# Antibody substitutions against a Clostridiaceae DUF3343 protein

The site on this DUF3343 domain-containing protein from a Clostridiaceae bacterium posed a problem of mixed chemistry. Nonpolar side chains, which favor burial, lay among charged and polar groups, which need partners if they are to give up water. An antibody Fv had to accommodate both.

Target sequence: MYIAIFQNQNECVKVHSLLTKRGIQSDIIATPRKYLRTGSCSYCLRFHPHNIDRVRQSAKSAGIPILAIYKL

Starting Fv: VH: EVQLVESGGGVVQPGGSLRLSCAASGFTFSKSNMHWVRQAPGKGLEWVSVIKYIFGAKYYADSVKGRFSISRDDSKNSLYLQMNSLRTEDTALYYCAKEEFEYDDDSDDFIYRFSVWGQGTTVTVSS VL: QSVLTQPPSASGTPGQRVTISCSGSSSNIGSYGVNWYQQLPGTAPKLLIYSDDERPSGVPDRFSGSKSGTSASLAISGLQSEDEADYYCAALDFFTPKVFGGGTKLTVL

Folding the sequences together gives this model.
């Protein structure tokens, strides 16, 4: 599973909502400690690696930057 | 004073249904993530379900998924657990619990905890 | 069933130090803070330790927590008879939003 890091909670929620409308499975989880950064959200988006391009496209379409993507 | 009061427990037969309620007071319920946790007689704590406030996301333990449904009514400061297709292993004391989740700048860490618990409501599923 | 593993029981005599272990995985204890709850007989659980090693106001400093990798430990020094209770570790998890250990029954001899 991958996680995408956002700057704030509203952005994470907005991207998750877009993915849900597009039929793309994702979940919002608490950001693991080792990936927490100053100025980043305490929640992150968990998704299957197969969907990485669709996740990137959905965030871009909403004007929302993804700060980082990590493998769990 | 922060309070959680559970109700709706009772005795039902296997396959039956019950709806639990949790009345909340003393905090902003509409901005809180709320949980159900249960404890079978003489057993340990088992997390059951959460409903998150931000987008209404609902999560369930595998043992109850598809049978239980968590919900909330922010206008009534109330949390609910609809329990269907009950089994004898669902017999437990059911607690509601308020999640506290915040970034603590002093420890540079997340504080995630159940700071407030109700006294519980007993569900007995007997054949 | 339990993702977090605790010994089912522990014991000590008054004045001694007792430790209770909690073993998890990278998806829970390895990635999130560990909480400890004390449950006295017939009562709701009470938060004892949060964020691995922090004490809420009102919890005596003879209770301490620690974590190494995917394992956590609760230590009780200066053991007293009122410490006889059940103790649970808990953490967030990637797959189940909250997990509890099986609990440890502490007996004060």
């Amino acid at each position: 599973m991958y996680i995408a890091i956002f700057q704030n909670q509203n952005e994470c929620v907005k991207v998750h909502s877009l993915l849900t409308k597009r039929g793309i499975q994702s979940d919002i989880i608490a950001t693991p400690r080792k990936y927490l950064r100053t100025g980043s959200c305490s929640y992150c988006l968990r998704f299957h690696p197969h969907n990485i391009d669709r996740v990137r496209q959905s965030a871009k379409s909403a004007g929302i930057p993804i700060l980082a993507i990590y493998k769990l | 004073e922060v309070q959680l009061v559970e109700s709706g427990g009772g005795v039902v037969q296997p396959g039956g249904s019950l709806r639990l309620s949790c009345a909340a007071s003393g905090f902003t319920f509409s901005k809180s993530n709320m949980h159900w946790v249960r404890q079978a007689p003489g057993k340990g704590l088992e997390w059951v379900s959460v409903i998150k406030y931000i987008f209404g996301a609902k999560y369930y333990a595998d043992s109850v998924k598809g049978r239980f449904s968590i919900s909330r009514d922010d206008s009534k400061n109330s949390l609910y657990l609809q329990m269907n297709s009950l089994r004898t292993e669902d017999t437990a004391l059911y607690y509601c619990a308020k999640e506290e989740f915040e970034y603590d700048d002093d420890s540079d860490d997340f504080i995630y905890r159940f700071s407030v618990w109700g006294q519980g409501t007993t569900v007995t599923v007997s054949s | 069933q339990s993702v977090l593993t605790q010994p089912p029981s522990a014991s000590g005599t008054p004045g001694q130090r007792v430790t209770i272990s909690c073993s998890g995985s990278s998806s829970n204890i390895g990635s999130y803070g560990v909480n400890w709850y004390q449950q006295l007989p017939g009562t709701a659980p009470k938060l004892l330790i949060y964020s691995d090693d922090e004490r809420p106001s009102g919890v005596p400093d003879r209770f301490s927590g620690s974590k190494s990798g995917t394992s956590a430990s609760l230590a009780i020094s200066g053991l007293q008879s009122e410490d006889e209770a059940d103790y649970y570790c808990a953490a967030l998890d990637f797959f189940t939003p909250k997990v509890f250990g099986g609990g440890t029954k502490l007996t004060v001899l």

Heavy- and light-chain residues carry the prefixes H: and L:, target residues have none, and numbering is sequential along each chain. All structures and outcomes came from computed predictions, with nothing measured at the bench. Each candidate was built on, and compared with, the best design so far, called the parent sequence.

(1) Serine in place of H:Phe110, with aspartate in place of L:Gly30, came out ahead in the prediction and became the parent sequence. The CDR-H3 phenylalanine had rested against Leu36 and Ser42, which serine only grazed. Neither residue at L:30 made lasting target contact. The aromatic packing seemed dispensable, but the contacts did not explain the gain.

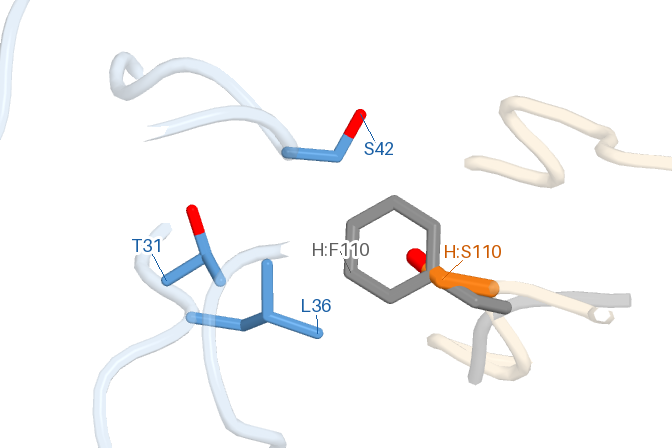
Serine in place of H:Phe110 near Thr31, Leu36 and Ser42, with the old side chain gray, the new one orange and target residues blue. Dashes in these pictures mark polar contacts in a single prediction; the text goes by what most predictions agree on, which may be fewer bonds.

(2) Alanine in place of L:Phe94 finished level with the parent sequence and was not kept. This CDR-L3 position lost its packing on Pro32 and Leu72 but retained its backbone hydrogen bond to Arg46. Neighboring L:Phe95 gained contact with Met1 and Leu72, perhaps compensating for the missing ring.

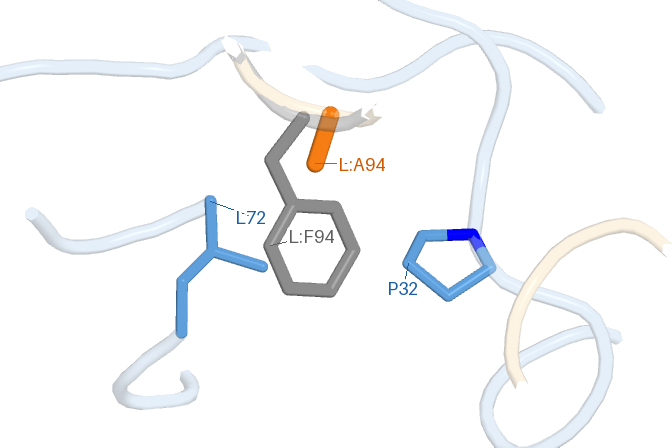
Alanine in place of L:Phe94, with Pro32 and Leu72.

(3) With valine in place of H:Phe55, the candidate came out ahead and was carried forward. Valine covered the same Val13, His16 and Ile28 as the ring had, while its CDR-H2 neighbor H:Ile54 gained packing against Ile28 and Tyr43. A smaller hydrophobic side chain may have let the loop settle more snugly.

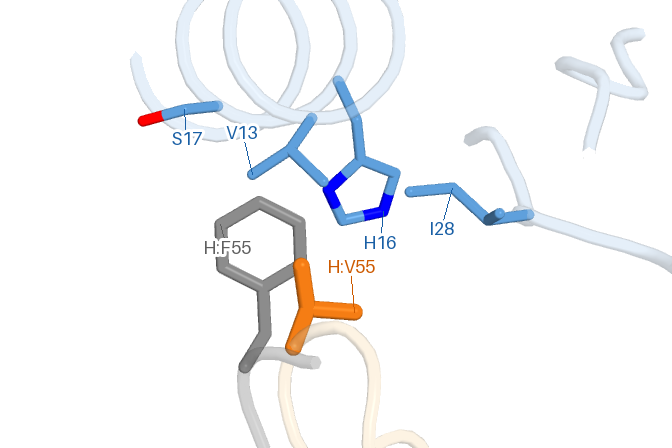
Valine in place of H:Phe55, with Val13, His16, Ser17 and Ile28.

(4) Glutamine in place of L:Gly33 fell behind in the prediction and was dropped. Both residues merely brushed Arg33. Elsewhere, H:Asp109 gained packing on that arginine and H:Ile54 lost Ile28. The added side chain in CDR-L1 found no real partner and may have shifted the fit.

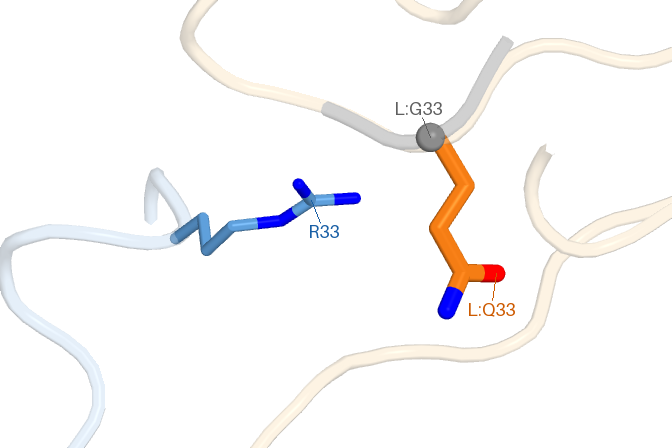
Glutamine in place of L:Gly33, beside target Arg33.

(5) Alanine in place of L:Ser31 and tyrosine in place of L:Phe94 together came out ahead, giving a new parent sequence. L:31 kept its main-chain hydrogen bond with the Arg33 backbone, which required no serine hydroxyl. Tyrosine preserved the Arg46 bond and Leu72 packing, and H:Tyr112 gained contact with Ala30. Neither substitution could be credited separately.

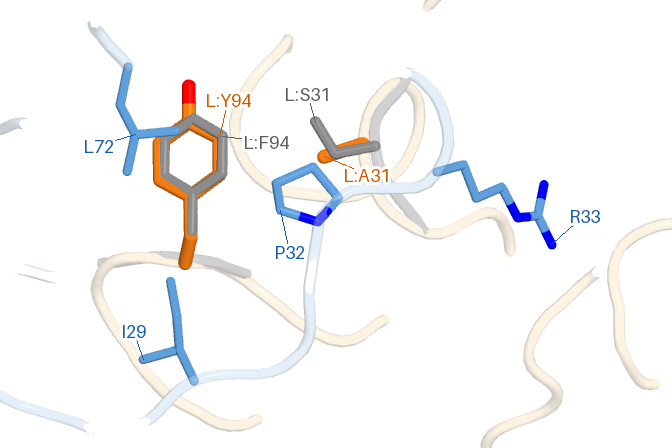
Tyrosine in place of L:Phe94 and alanine in place of L:Ser31, with Ile29, Pro32, Arg33 and Leu72.

(6) Threonine in place of H:Val55, plus proline in place of H:Tyr103, left the candidate behind, so the parent sequence stood. Threonine lay against His16 and Ile28, where valine had been on Val13. Tyrosine had skimmed Thr38, and proline skimmed Ser42. Despite some new packing, the hydrogen bonds from H:Asp108 to Thr38 and from L:Tyr32 to Arg33 disappeared. A hydroxyl on a nonpolar patch or a stiffened CDR-H3 could have been responsible.

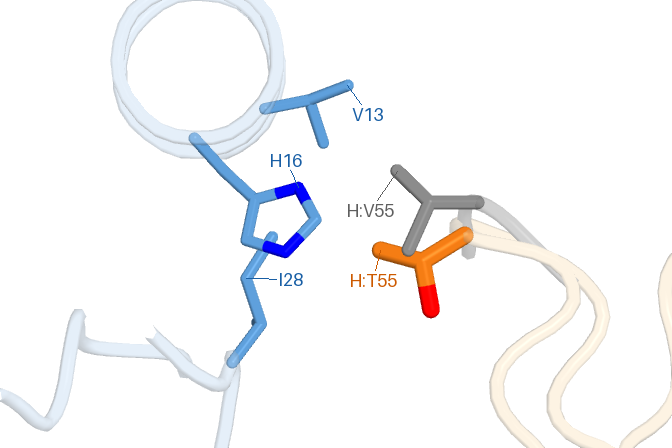
Threonine in place of H:Val55, with Val13, His16 and Ile28.

(7) Isoleucine in place of L:Ala31, with histidine in place of L:Tyr32, came out far behind and was discarded. The complex could not be placed reliably, so new contacts were unknown. In the parent sequence, both positions made backbone hydrogen bonds with Arg33, and the tyrosine also bonded to the Ala30 backbone and covered Ala30 and Pro32. Histidine probably lacked the reach, though isoleucine might also have crowded the loop.

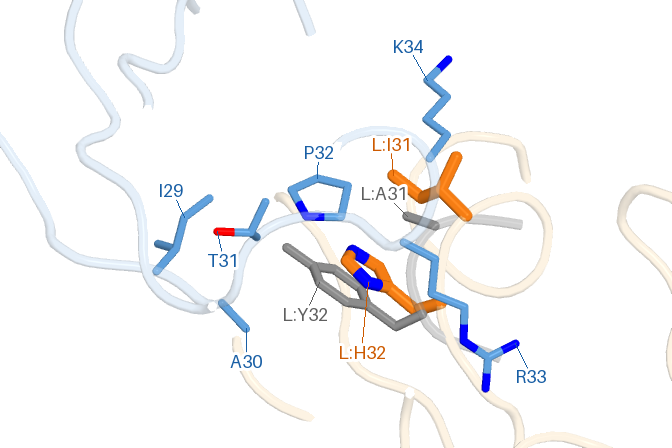
Histidine in place of L:Tyr32 and isoleucine in place of L:Ala31, overlaid on the parent pose beside target residues Ile29 to Lys34.

(8) Aspartate in place of L:Gly33 and histidine in place of L:Tyr94 put the candidate far behind, and neither was kept. Aspartate turned a glancing contact with Arg33 into a salt bridge, but H:Asp109 lost its own bridge there, suggesting that the acids competed. Histidine held Arg46 and Leu72 and added Pro32. Although H:Ser110 gained a hydrogen bond to Ser42, H:Phe101 lost that serine and H:Asp108 lost Thr38.

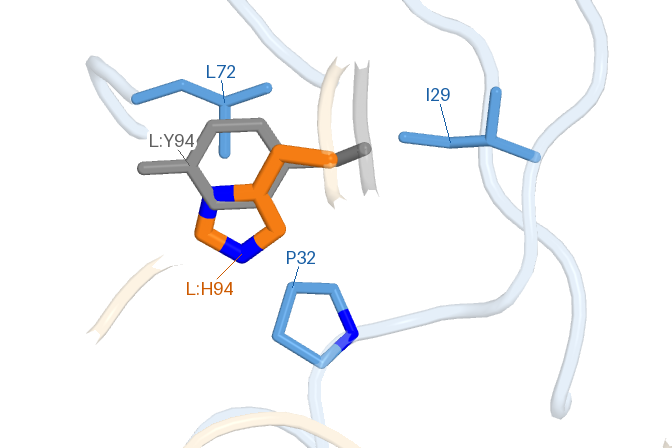
Histidine in place of L:Tyr94, with Ile29, Pro32 and Leu72.

(9) Phenylalanine in place of H:Asp109, with arginine in place of L:Tyr94, also finished far behind and was set aside. No dependable binding geometry emerged. Phenylalanine could not replace the salt bridge to Arg33, and arginine brought positive charge to a position that had touched Leu72 and Arg46. Either could have been costly.

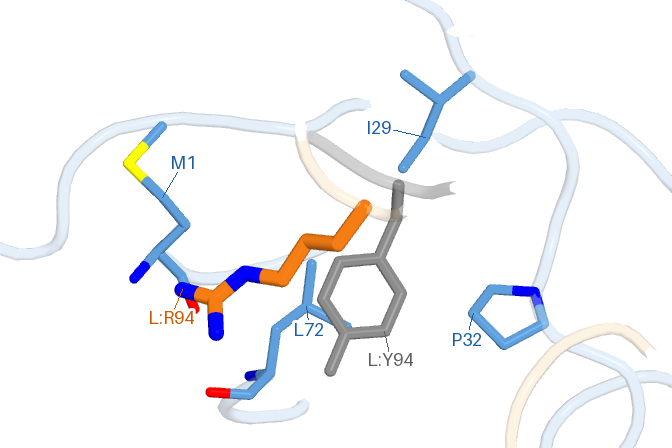
Arginine in place of L:Tyr94, overlaid on the parent pose with Met1, Ile29, Pro32 and Leu72.

(10) The candidate with valine in place of both L:Tyr32 and L:Phe95 came out far behind and was rejected. Its position on the target was uncertain. L:Phe95 had only grazed Met1 and Arg46, so the likelier cause was losing the tyrosine's ring and hydroxyl at Ala30 and Pro32.

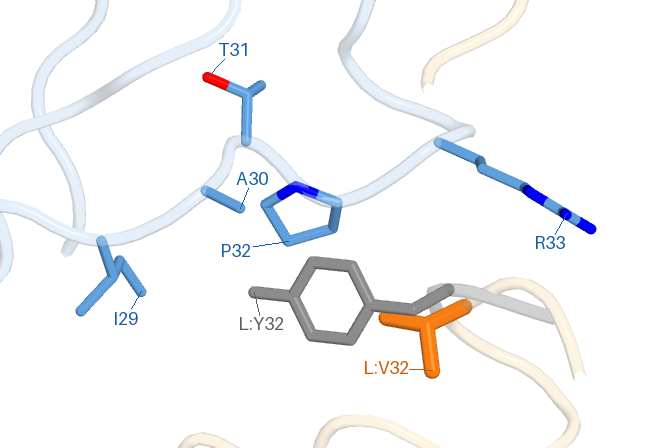
Valine in place of L:Tyr32, overlaid on the parent pose beside target residues Ile29 to Arg33.

(11) Proline in place of L:Tyr32, alongside phenylalanine in place of L:Tyr94, fell far behind and was not retained. The model gave no trustworthy arrangement. Phenylalanine had served at L:94 earlier, with the same Arg46 and Leu72 contacts, so suspicion fell on proline, which lacks both an aromatic ring and a backbone NH.

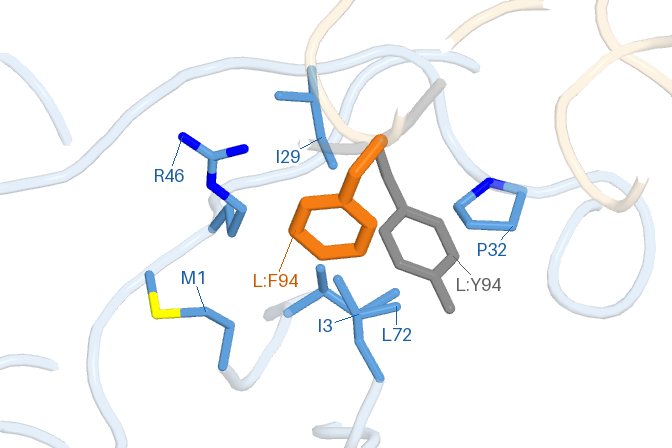
Phenylalanine in place of L:Tyr94, overlaid on the parent pose with Met1, Ile3, Ile29, Pro32, Arg46 and Leu72.

(12) Arginine in place of L:Gly33, with aspartate in place of L:Ser51, came out behind and was dropped. Both original residues had lightly touched Arg33. The new arginine pressed against it, bringing like charges together, while the CDR-L2 aspartate found no stable target partner. L:Tyr32 lost its backbone bond to Arg33, possibly because repulsion disturbed the loop.

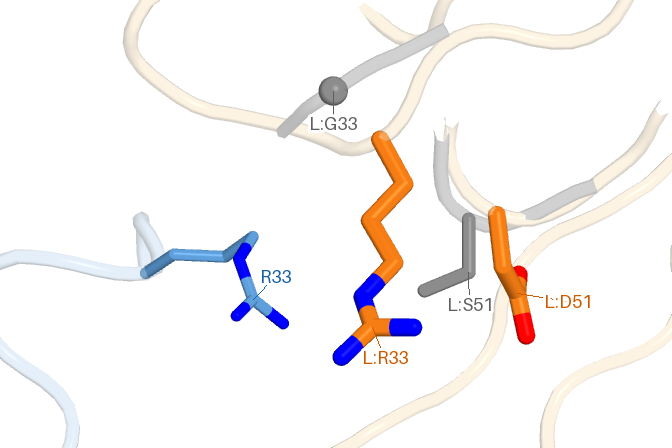
Arginine in place of L:Gly33 and aspartate in place of L:Ser51, with target Arg33.

(13) Histidine in place of L:Tyr94, this time alone, left the candidate behind and the parent sequence unchanged. The Arg46 bond and Leu72 packing persisted, though H:Tyr112 lost Ala30. Since alanine had been tolerated here, polarity seemed a likelier problem than size. The larger setback in candidate 8 suggested that its aspartate had added a cost.

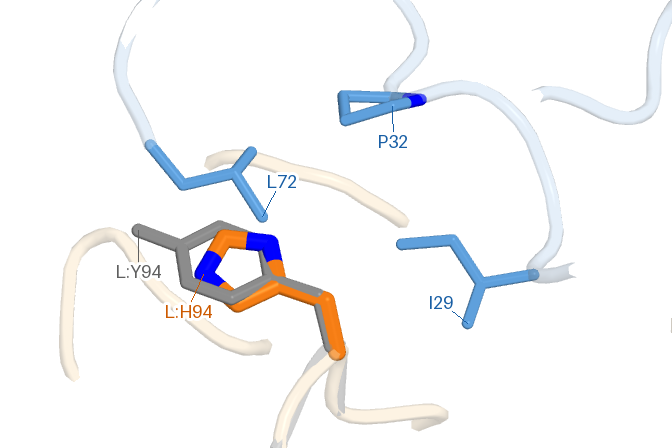
Histidine in place of L:Tyr94, beside Ile29, Pro32 and Leu72.

(14) Glycine in place of H:Tyr53 and leucine in place of L:Tyr32 came out far behind, and both were discarded. No credible docking was obtained. H:Tyr53 had hardly touched Gln9, although glycine could have loosened CDR-H2. Leucine offered nonpolar bulk but no hydroxyl for the Ala30 backbone, again pointing toward a need for tyrosine at L:32.

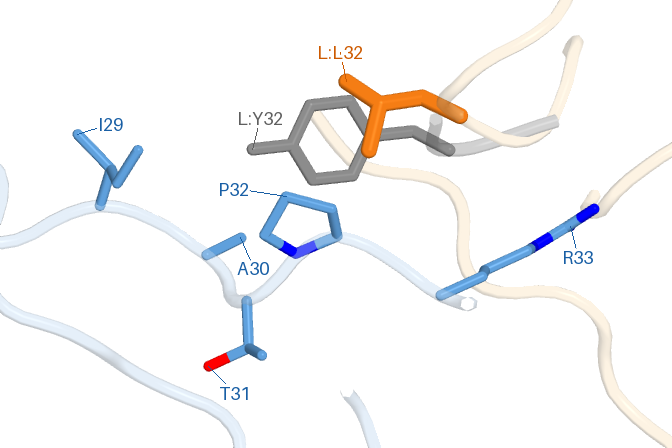
Leucine in place of L:Tyr32, overlaid on the parent pose beside target residues Ile29 to Arg33.

(15) Histidine in place of H:Tyr53, with threonine in place of H:Tyr103, finished behind and was not kept. Their faint contacts with Gln9 and Thr38, respectively, vanished. H:Ile54 also lost Ile28 and Tyr43, and H:Asp108 lost Thr38. One or both tyrosines may have helped to position neighboring residues.

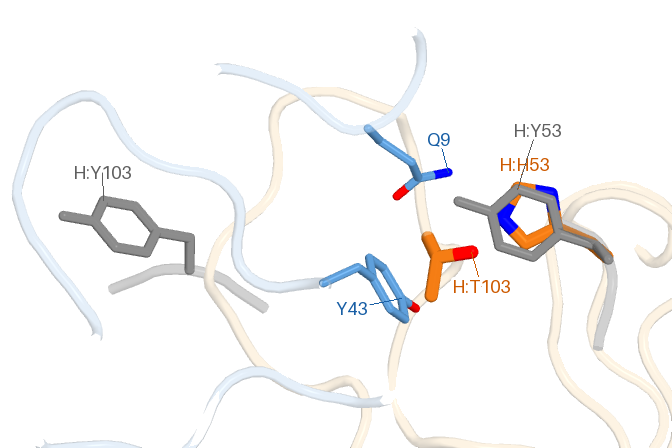
Threonine in place of H:Tyr103 and histidine in place of H:Tyr53, with Gln9 and Tyr43 and the parent overlaid on the new pose.

(16) Serine in place of H:Ala57 and arginine in place of H:Asp108 came out ahead in the prediction and entered the parent sequence. Alanine had made no lasting contact, whereas serine hydrogen-bonded to Asp27. Arginine kept the bond to Thr38. H:Lys52 gained a salt bridge with Asp27, H:Tyr59 bonded to Arg46, and H:Phe101 replaced H:Tyr112 on Ala30. The richer polar network plausibly helped, though the substitutions were never separated.

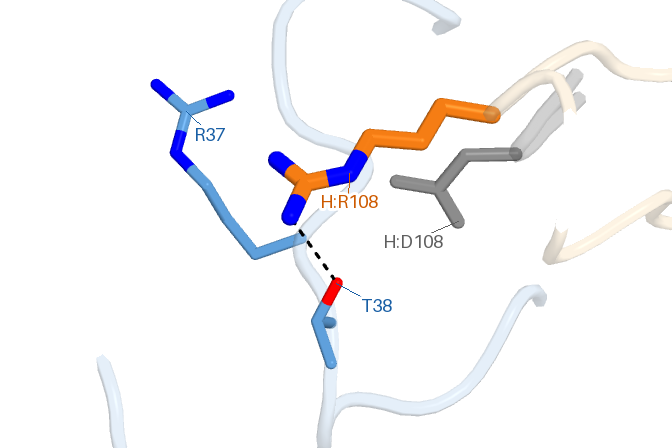
Arginine in place of H:Asp108, with Arg37 and Thr38.

(17) Arginine in place of H:Tyr103 came out even with the parent sequence and was not adopted. The tyrosine had by then settled on Leu36 and Ser42, while arginine made no persistent target contact. As in candidate 1, packing there appeared expendable.

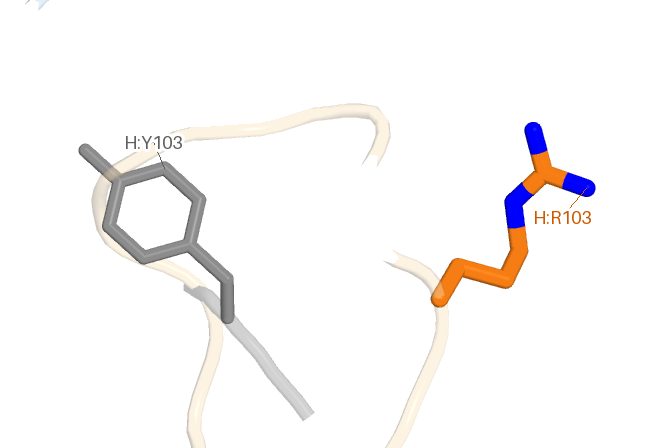
Arginine in place of H:Tyr103, with the parent overlaid on the new pose and no target residue close enough to draw.

Candidate 16 was the best overall, combining the substitutions from candidates 1, 3, 5 and 16. It came out far ahead of the start in the prediction, with moderate confidence in its modelled interface.

Final Fv: VH: EVQLVESGGGVVQPGGSLRLSCAASGFTFSKSNMHWVRQAPGKGLEWVSVIKYIVGSKYYADSVKGRFSISRDDSKNSLYLQMNSLRTEDTALYYCAKEEFEYDDDSRDSIYRFSVWGQGTTVTVSS VL: QSVLTQPPSASGTPGQRVTISCSGSSSNIDAYGVNWYQQLPGTAPKLLIYSDDERPSGVPDRFSGSKSGTSASLAISGLQSEDEADYYCAALDYFTPKVFGGGTKLTVL

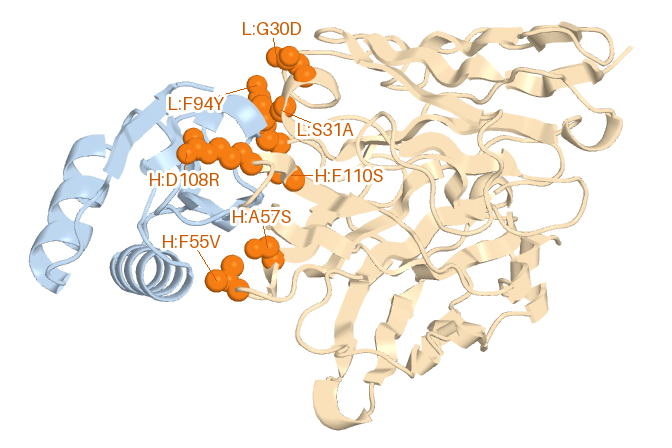
The final complex, with the target pale blue, the binder pale orange and side chains differing from the start as orange spheres.

The predictions favored tyrosine at L:32, covering Ala30 and Pro32 and bonding to the target backbone. Every candidate that replaced it fell far behind, although each carried a second substitution. Around Arg33, they favored a small residue at L:31, glycine at L:33, and the existing salt bridges from H:Asp109 and L:Asp52. L:Tyr94 suited Pro32 and Leu72, with its backbone engaging Arg46.

On the heavy chain, the favored arrangement put the branched hydrophobic H:Ile54 and H:Val55 over Val13, His16, Ile28 and Tyr43, with H:Phe101 on Ala30, Ser42 and Tyr43. Asp27 was met by the positive H:Lys52 and the hydroxyls of H:Ser57 and H:Tyr59, and Thr38 by a hydrogen bond from H:Arg108. Aromatic bulk against Leu36 appeared optional. The predictions argued against replacing L:Tyr32, putting histidine at L:94, or adding a polar or charged side chain at L:33, even one that formed a new salt bridge.